# Design review: a minibinder against a putative cholesterol transport protein from Ixodes scapularis

The surface under review belongs to a putative cholesterol transport protein from the tick Ixodes scapularis. It combines two helical segments and a loop, with hydrophobic side chains lying among amides and a lysine. A helical minibinder of 66 residues covers it. All structures and outcomes here are computed predictions, and no affinity has been measured.

Target sequence: MRSLIVLSLLAALASSTYASKCVTYGVCALDADTDKELPCSAETDPVPMAKSDLTNACPALATSDGKEVPVCCDAKQLKTFVSSLKQINNLGVSKKSACYLNFQNLICQSVCSPQQSDFIAVNASKSAEKGKAHVVESVYAISKTFAEGVYNSCKDTRTIVLGIKLMKFMCGKYGSSKCSPERFPRVHRLYVQRGWPFALQDPLPDQRGSRDGQWQTAHAA

Starting binder: SKRKEELEEIYKMVAKILPKEIFEKMEYYLEENGGKLTEEDIKDLKEDEKELAKGLARVYKLIEKQ

Structure prediction before any mutation:
């Protein structure tokens, strides 16, 4: 009996020595040219959020039995993200489609995942006042297979606007013709922006992360 | 109505991906012509801009029906 208790304590200590952090949290600037909300740079533990606030926007994170879920996004970031999802749905994209679900998960995990430090690194930030820093450059480590799955699930989706391709609204300056598996997640890196279709034009990281995270499995179209 | 509000957001989304000067001109034509654009109105636009201008006109007409 005592050896089982010691093994349980050692297992608990081992799991607690490898905790993920938030690398962003909240909004610290607004890009005047694009109206993008720029996240604050952070090195903090995930923050409890009511599970009921996550269910519609981030169902993948709203799976615990408790009333609260540790996350790396605040209520403002989540509200902006919900608005973006509503706009995609209003264009005629079903909430049950692979495209919608893949986009939802891509942004949900990048903005809110309690494992954010496992796949996001802040490369550059800019201090405004009182030491608050907003992100200007980041590395977003996603697998090639996941990036291809997300892009492929959305590339042929057409909207109720005379059948205009969804990617014309969602792939920034690349439009639909120059969009790609690499460019699509780049457009959406570390932002949830009010008003599509604006995003920062940062390159994806050259190196793959040492971890893909369990969430990086795309829905089939 | 909720449907009108949804269509107005779509109108804004189309408007944002057009160059500002082109959007303002197309909006002027739509307001003057009851939601219609002629081939003359759009002839000097790039092909992707023509597609967006036609989309803008479609959404404008849908909003009027609300």
């Amino acid at each position: 009996m005592r050896s089982l208790i010691v093994l349980s304590l050692l297992a608990a200590l081992a799991s607690s020595t490898y905790a993920s952090k938030c690398v962003t949290y909240g909004v610290c600037a607004l890009d005047a040219d694009t109206d993008k909300e720029l996240p604050c740079s952070a090195e903090t533990d995930p923050v409890p959020m009511a599970k009921s606030d996550l269910t519609n926007a981030c169902p993948a994170l709203a799976t615990s039995d408790g009333k609260e879920v540790p996350v790396c996004c605040d209520a403002k970031q989540l509200k902006t993200f919900v608005s973006s999802l509503k706009q995609i749905n209003n264009l005629g994209v079903s909430k049950k489609s692979a495209c919608y679900l893949n986009f939802q998960n891509l942004i949900c995990q990048s903005v809110c995942s309690p494992q954010q430090s496992d796949f996001i690194a802040v490369n550059a930030s800019k201090s405004a006042e009182k030491g608050k820093a907003h992100v200007v450059e980041s590395v977003y480590a996603i697998s090639k297979t996941f990036a291809e799955g997300v892009y492929n699930s959305c590339k042929d989706t057409r909207t109720i606007v005379l059948g205009i391709k969804l990617m014309k609204f969602m792939c920034g300056k690349y439009g639909s013709s120059k969009c790609s598996p690499e460019r699509f997640p780049r457009v959406h890196r570390l932002y949830v922006q009010r008003g599509w279709p604006f995003a920062l034009q940062d390159p994806l990281p050259d190196q793959r992360g040492s971890r893909d995270g369990q969430w990086q499995t795309a829905h089939a179209a | 109505s909720k449907r009108k509000e949804e269509l107005e957001e779509i109108y804004k989304m189309v408007a944002k991906i057009l160059p500002k000067e082109i959007f303002e001109k197309m909006e002027y034509y739509l307001e003057e012509n009851g939601g219609k654009l002629t081939e003359e109105d759009i002839k000097d636009l790039k092909e992707d801009e023509k597609e967006l201008a036609k989309g803008l006109a479609r959404v404008y007409k849908l909003i009027e029906k609300q």

In the starting model, Glu6, Ile10, Met13, Val14 and Ile17 on the binder's first helix lie across target Gln87, Asn90, Leu91, Lys168 and Phe169. On the second helix, Glu51 touches target Ile164 and forms a salt bridge with target Lys168, which binder Leu52 also meets. Binder Arg58 and Val59 reach the target loop at Leu162 and Val161, respectively. Each candidate is compared with the parent, meaning the best design so far, and all edits are in the binder.

## Candidate 1: Leu52Phe

Leu52Phe puts an aromatic ring on the second helix, where leucine rests against target Lys168. Predicted binding is reduced, and the starting design remains the parent. The variant cannot be placed reliably on the target, so its contacts are unknown. A larger, rigid ring may fit poorly beside the lysine's hydrocarbon stem.

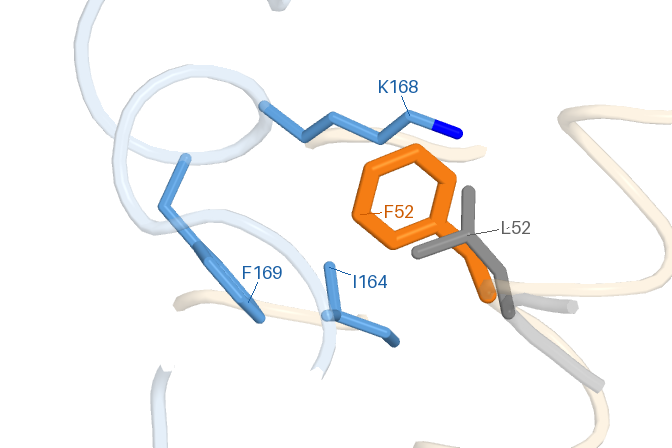
Leu52Phe, with the old side chain in gray, the new one in orange, and target Ile164, Lys168 and Phe169 in blue. Only one of the repeated predictions is pictured each time, with dashes for its possible hydrogen bonds; the text goes by what most predictions agree on, which may be fewer bonds.

## Candidate 2: Met13Val and Arg58Ile

Met13Val shortens a side chain spanning target Gln87, Leu91 and Phe169, while Arg58Ile replaces the arginine lying against target Leu162. The pair scores below the parent and is dropped. Its position on the target is uncertain. Valine probably lacks methionine's reach, and both new residues are beta-branched, a shape that helices tend to disfavor, but either edit could be responsible.

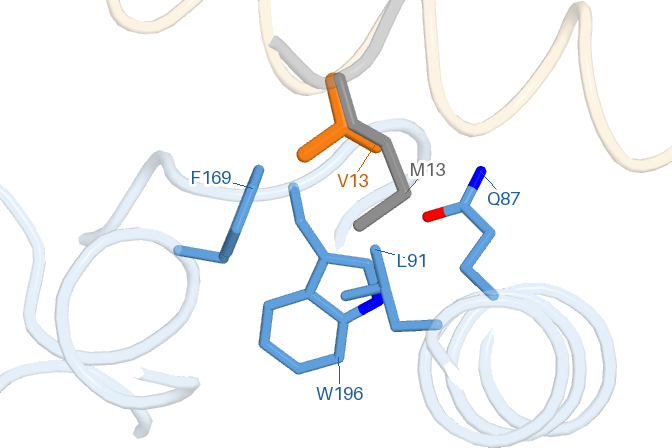
Met13Val laid onto the parent's pose, with target Gln87, Leu91, Phe169 and Trp196.

## Candidate 3: Ile17Gln and Leu52Glu

Ile17Gln and Leu52Glu make two hydrophobic positions polar. Both original residues touch target Lys168, and Ile17 also meets target Phe169. The combination is predicted to diminish binding and is set aside. No dependable arrangement emerges. Although glutamate could in principle pair with the lysine, the loss of nonpolar surface may matter more.

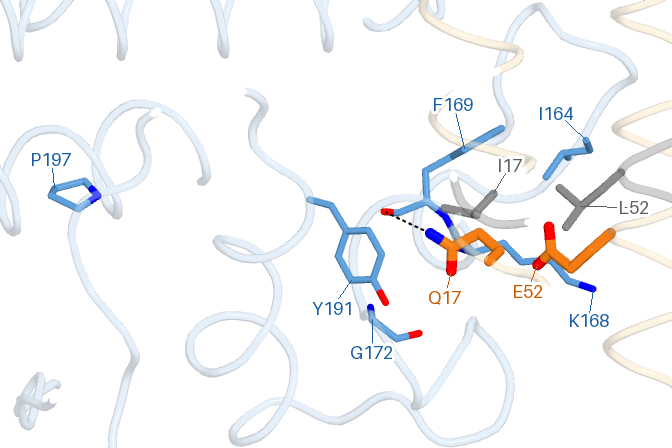
Ile17Gln and Leu52Glu near target Ile164, Lys168, Phe169 and Gly172.

## Candidate 4: Lys16Tyr and Lys54Glu

Lys16Tyr changes a first-helix residue with no lasting target contact, and Lys54Glu reverses a charge that only grazes target Leu162. The modelled interaction gets weaker, so both lysines stay. The variant's placement is unresolved, and the parent's sparse contacts here do not explain the loss.

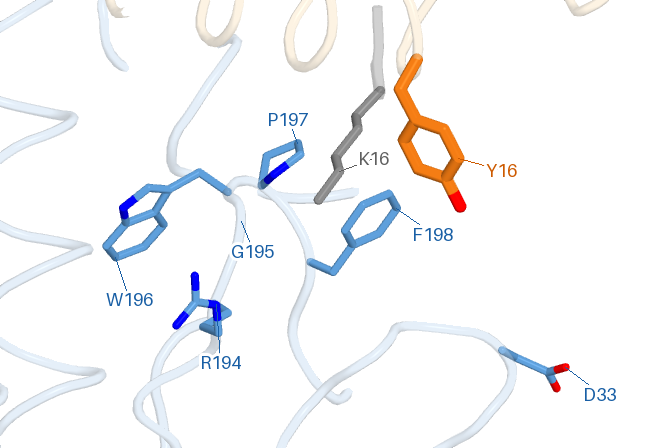
Lys16Tyr superimposed on the parent's pose, with target Asp33, Arg194, Trp196 and Phe198.

## Candidate 5: Glu6Asp and Glu9Leu

Early in the first helix, Glu6Asp shortens the side chain touching target Asn90, and Glu9Leu removes a charge that brushes target Gln87. These edits are expected to reduce affinity, and neither is kept. The new contacts cannot be read with confidence. Aspartate's shorter reach and lower helix propensity offer one explanation, although the leucine may also contribute.

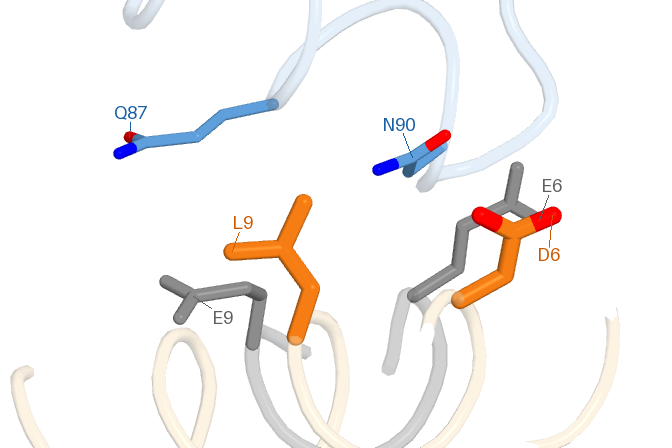
Glu6Asp and Glu9Leu beside target Gln87 and Asn90.

## Candidate 6: Glu21Asn and Leu52Met

Glu21Asn neutralizes a residue with no consistent target partner, while Leu52Met offers a more flexible chain in place of the leucine against target Lys168. The candidate scores below the parent and is discarded. The model settles on no clear binding mode. Leucine's compact shape may suit position 52, but this pair does not isolate that effect.

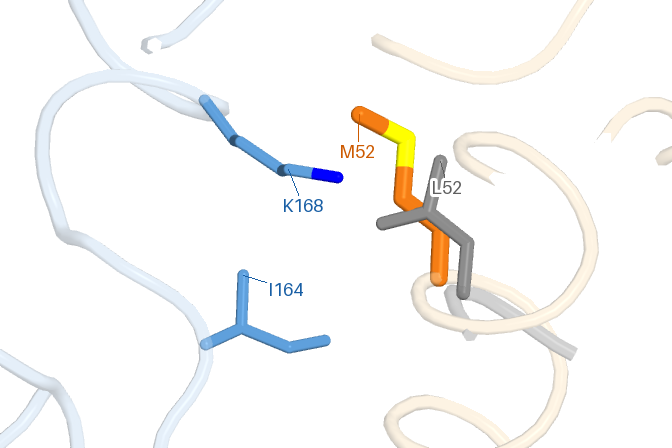
Leu52Met alongside target Ile164 and Lys168.

## Candidate 7: Ile10Ala

Ile10Ala trims a first-helix side chain that sits against target Asn90 and Leu91 to a methyl group. Predicted binding is reduced, and isoleucine is retained. The variant has no trustworthy bound geometry. Since alanine is well suited to helices, lost hydrophobic packing is a likelier cause than a disturbed backbone.

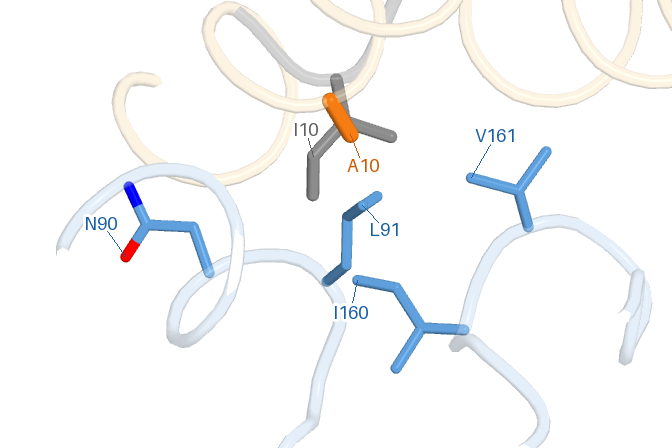
Ile10Ala with target Asn90, Leu91, Ile160 and Val161.

## Candidate 8: Lys16Pro and Arg58Val

Lys16Pro introduces proline at a helical position without a regular target contact. Arg58Val puts a short, branched residue where arginine meets target Leu162. Together they weaken the modelled interaction, and the parent stands. The docking is uncertain. Proline lacks the backbone amide hydrogen and may distort the helix, while valine may fall short of the target loop.

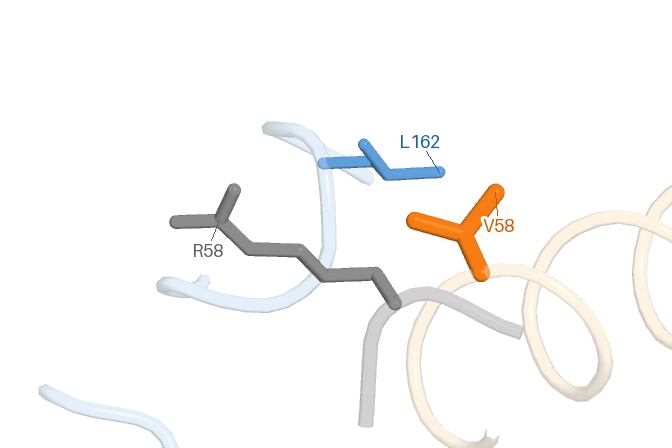
Arg58Val next to target Leu162.

## Candidate 9: Glu6Asn and Ile10Tyr

Glu6Asn and Ile10Tyr alter successive turns of the first helix. Both original residues contact target Asn90, and Ile10 also contacts target Leu91. The pair is predicted to diminish binding and is not carried forward. No reliable contacts can be assigned. Tyrosine may be too bulky where alanine seems too small, though the asparagine clouds that reading.

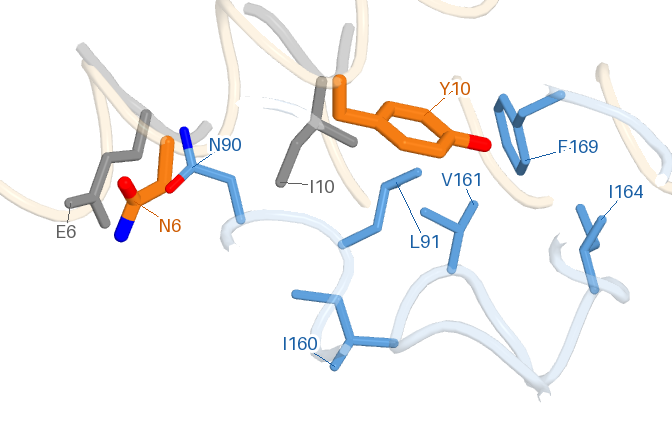
Ile10Tyr and Glu6Asn laid onto the parent's pose, with target Asn90, Leu91, Ile160 and Val161.

## Candidate 10: Glu6His and Val14Trp

Glu6His replaces the glutamate beside target Asn90, and Val14Trp greatly enlarges the residue against target Phe169. Expected affinity falls, so both edits are dropped. The complex is too uncertain to inspect. Tryptophan could crowd the phenylalanine, or losing Glu6 could be costly, as every candidate replacing it fares worse.

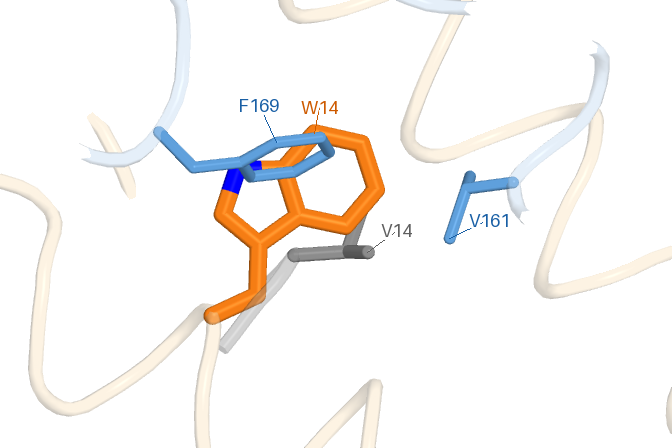
Val14Trp with target Val161 and Phe169.

## Candidate 11: Met13Phe and Lys16Arg

Met13Phe stiffens the side chain lying across target Gln87, Leu91 and Phe169. Lys16Arg preserves the charge at a position with no stable target contact. This candidate scores below the parent, which is kept. Its orientation is poorly defined. Taken with the valine variant, it suggests that methionine's length and flexibility suit this patch, although neither edit is tested alone.

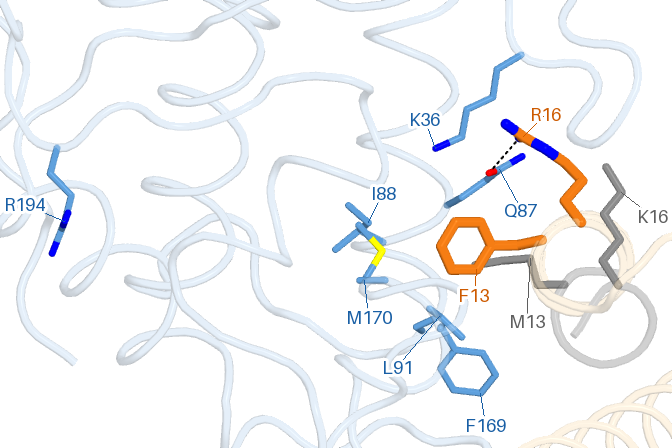
Met13Phe and Lys16Arg with target Gln87, Leu91, Phe169, Met170 and Arg194.

## Candidate 12: Asp48Asn

Asp48Asn removes a negative charge from the second helix, where aspartate makes only marginal contact with target Lys168. The edit is expected to reduce affinity, and aspartate stays. The model gives no firm placement. Because the two side chains are similar in size, lost attraction to the lysine is a plausible cause: charges can interact without close packing.

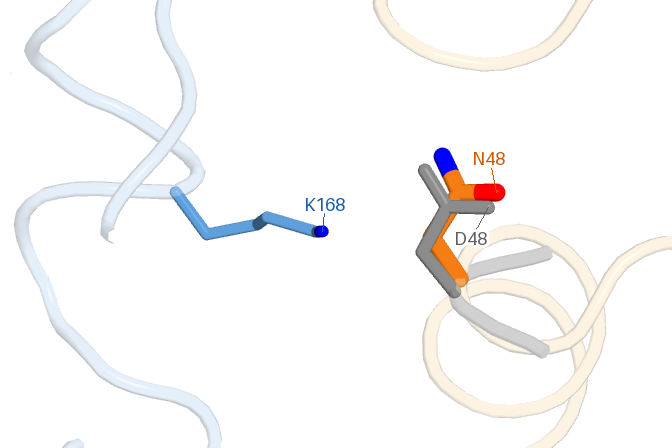
Asp48Asn near target Lys168.

## Candidate 13: Val14Thr and Asp48Asn

Val14Thr swaps a methyl for a hydroxyl against target Phe169, and Asp48Asn again neutralizes the aspartate skimming target Lys168. Predicted binding is reduced, leaving the starting design as the parent. The bound arrangement is again unclear. A hydroxyl may be unwelcome beside the aromatic ring, but Asp48Asn is unfavorable alone, so threonine's share is unknown.

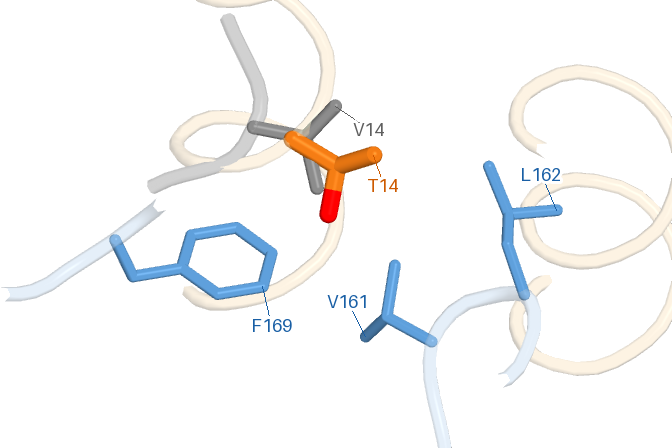
Val14Thr with target Val161, Leu162 and Phe169.

## Candidate 14: Glu21Leu and Tyr28Phe

Glu21Leu and Tyr28Phe make two first-helix positions more hydrophobic. Neither original residue holds a persistent contact with the target. Predicted binding is improved, and this candidate becomes the parent.

The binder shifts on the target. Leu21 now lies against target Phe169 and Gly172, and Phe28 against target Lys173 and Tyr174. Elsewhere, binder Val14, Leu18 and Tyr29 gain contacts with target Val161, Phe169 and Lys178, respectively. In exchange, binder Glu6 loses target Asn90, Ile10 loses target Leu91, and Met13 loses target Phe169.

Removing a charge and a hydroxyl probably makes this stretch of helix easier to bury, extending the interface along the target loop. The edits arrive together, so neither can take the credit alone.

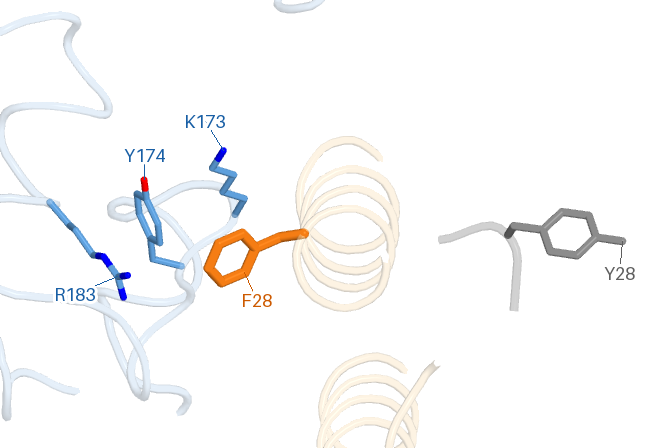
Tyr28Phe, with the old binder laid onto the new pose, beside target Lys173, Tyr174 and Arg183.

## Candidate 15: Arg58His

Arg58His replaces the long, charged side chain resting on target Leu162 with a compact polar ring. The modelled interaction gets much stronger, and the edit joins the parent.

His58 hydrogen-bonds to the backbone of target Ile160 and sits against target Val161 and Leu162. Histidine appears to suit both aspects of this loop, offering a flat face to its hydrophobic side chains and a nitrogen to its backbone. Isoleucine and valine side chains cannot make that bond, which fits their results, although both come with a second edit and on a different parent.

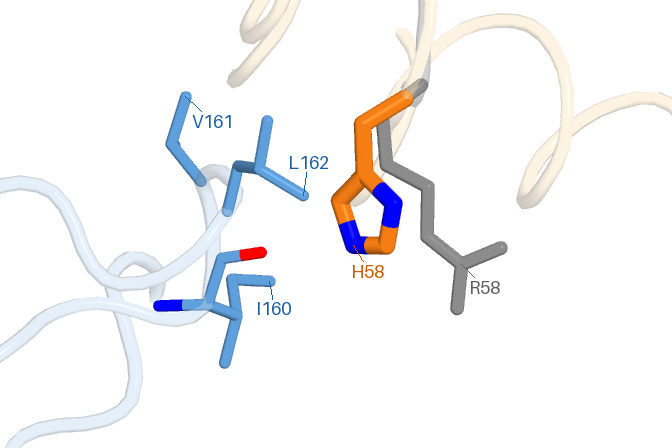
Arg58His beside target Ile160, Val161 and Leu162.

## Candidate 16: Asp44Glu and Glu47Gln

On the second helix, Asp44Glu lengthens an acidic side chain and Glu47Gln neutralizes another. Neither original residue engages the target consistently. The pair is predicted to boost binding, and both edits are kept.

Glu44 forms a hydrogen bond with target Ser177, while Gln47 still has no regular partner. The extra methylene probably brings the carboxylate within reach of the serine, though an indirect contribution from Gln47 cannot be excluded.

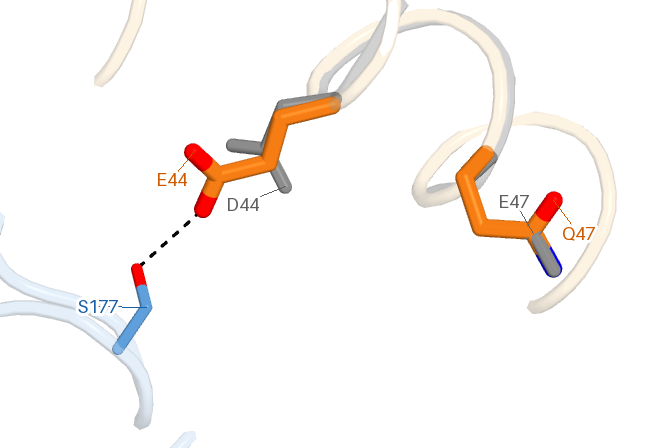
Asp44Glu and Glu47Gln with target Ser177.

## The resulting design

Candidate 16 is the best overall. It carries Glu21Leu, Tyr28Phe, Asp44Glu, Glu47Gln and Arg58His, scores far above the starting design, and has a confidently predicted interface.

Final binder: SKRKEELEEIYKMVAKILPKLIFEKMEFYLEENGGKLTEEDIKELKQDEKELAKGLAHVYKLIEKQ

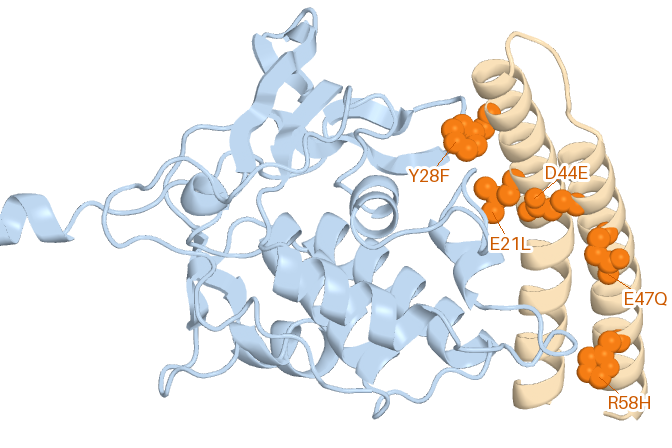
The whole final complex, with the target in pale blue, the binder in pale orange, and side chains that differ from the start as orange spheres.

## What this target wants from a binder

The predictions favor a long hydrophobic face on the first helix, centered on target Phe169. In the final model, binder Met13 again touches that ring, alongside Val14, Leu18 and Leu21. At one end, binder Ile10 meets target Asn90 and Ile160. At the other, the aromatic Phe28 and Tyr29 cover target Lys173, Tyr174 and Lys178.

On the second helix, the predictions favor well-placed polar groups. Histidine at position 58 has the clearest support, combining a backbone hydrogen bond with packing on the loop that binder Val59 also touches. Acidic residues at positions 48 and 51 form salt bridges with target Lys168, and glutamate at 44 reaches target Ser177.

Single edits on the starting design argue against shrinking Ile10, neutralizing Asp48 or putting phenylalanine at 52. Paired edits suggest, less firmly, avoiding bulky aromatics at 10, 13 and 14, short branched residues at 13 and 58, polar replacements at 17 and 52, and proline at 16. Positions outside the initial footprint deserve attention, since edits at 21, 28 and 44 all produce new modelled contacts.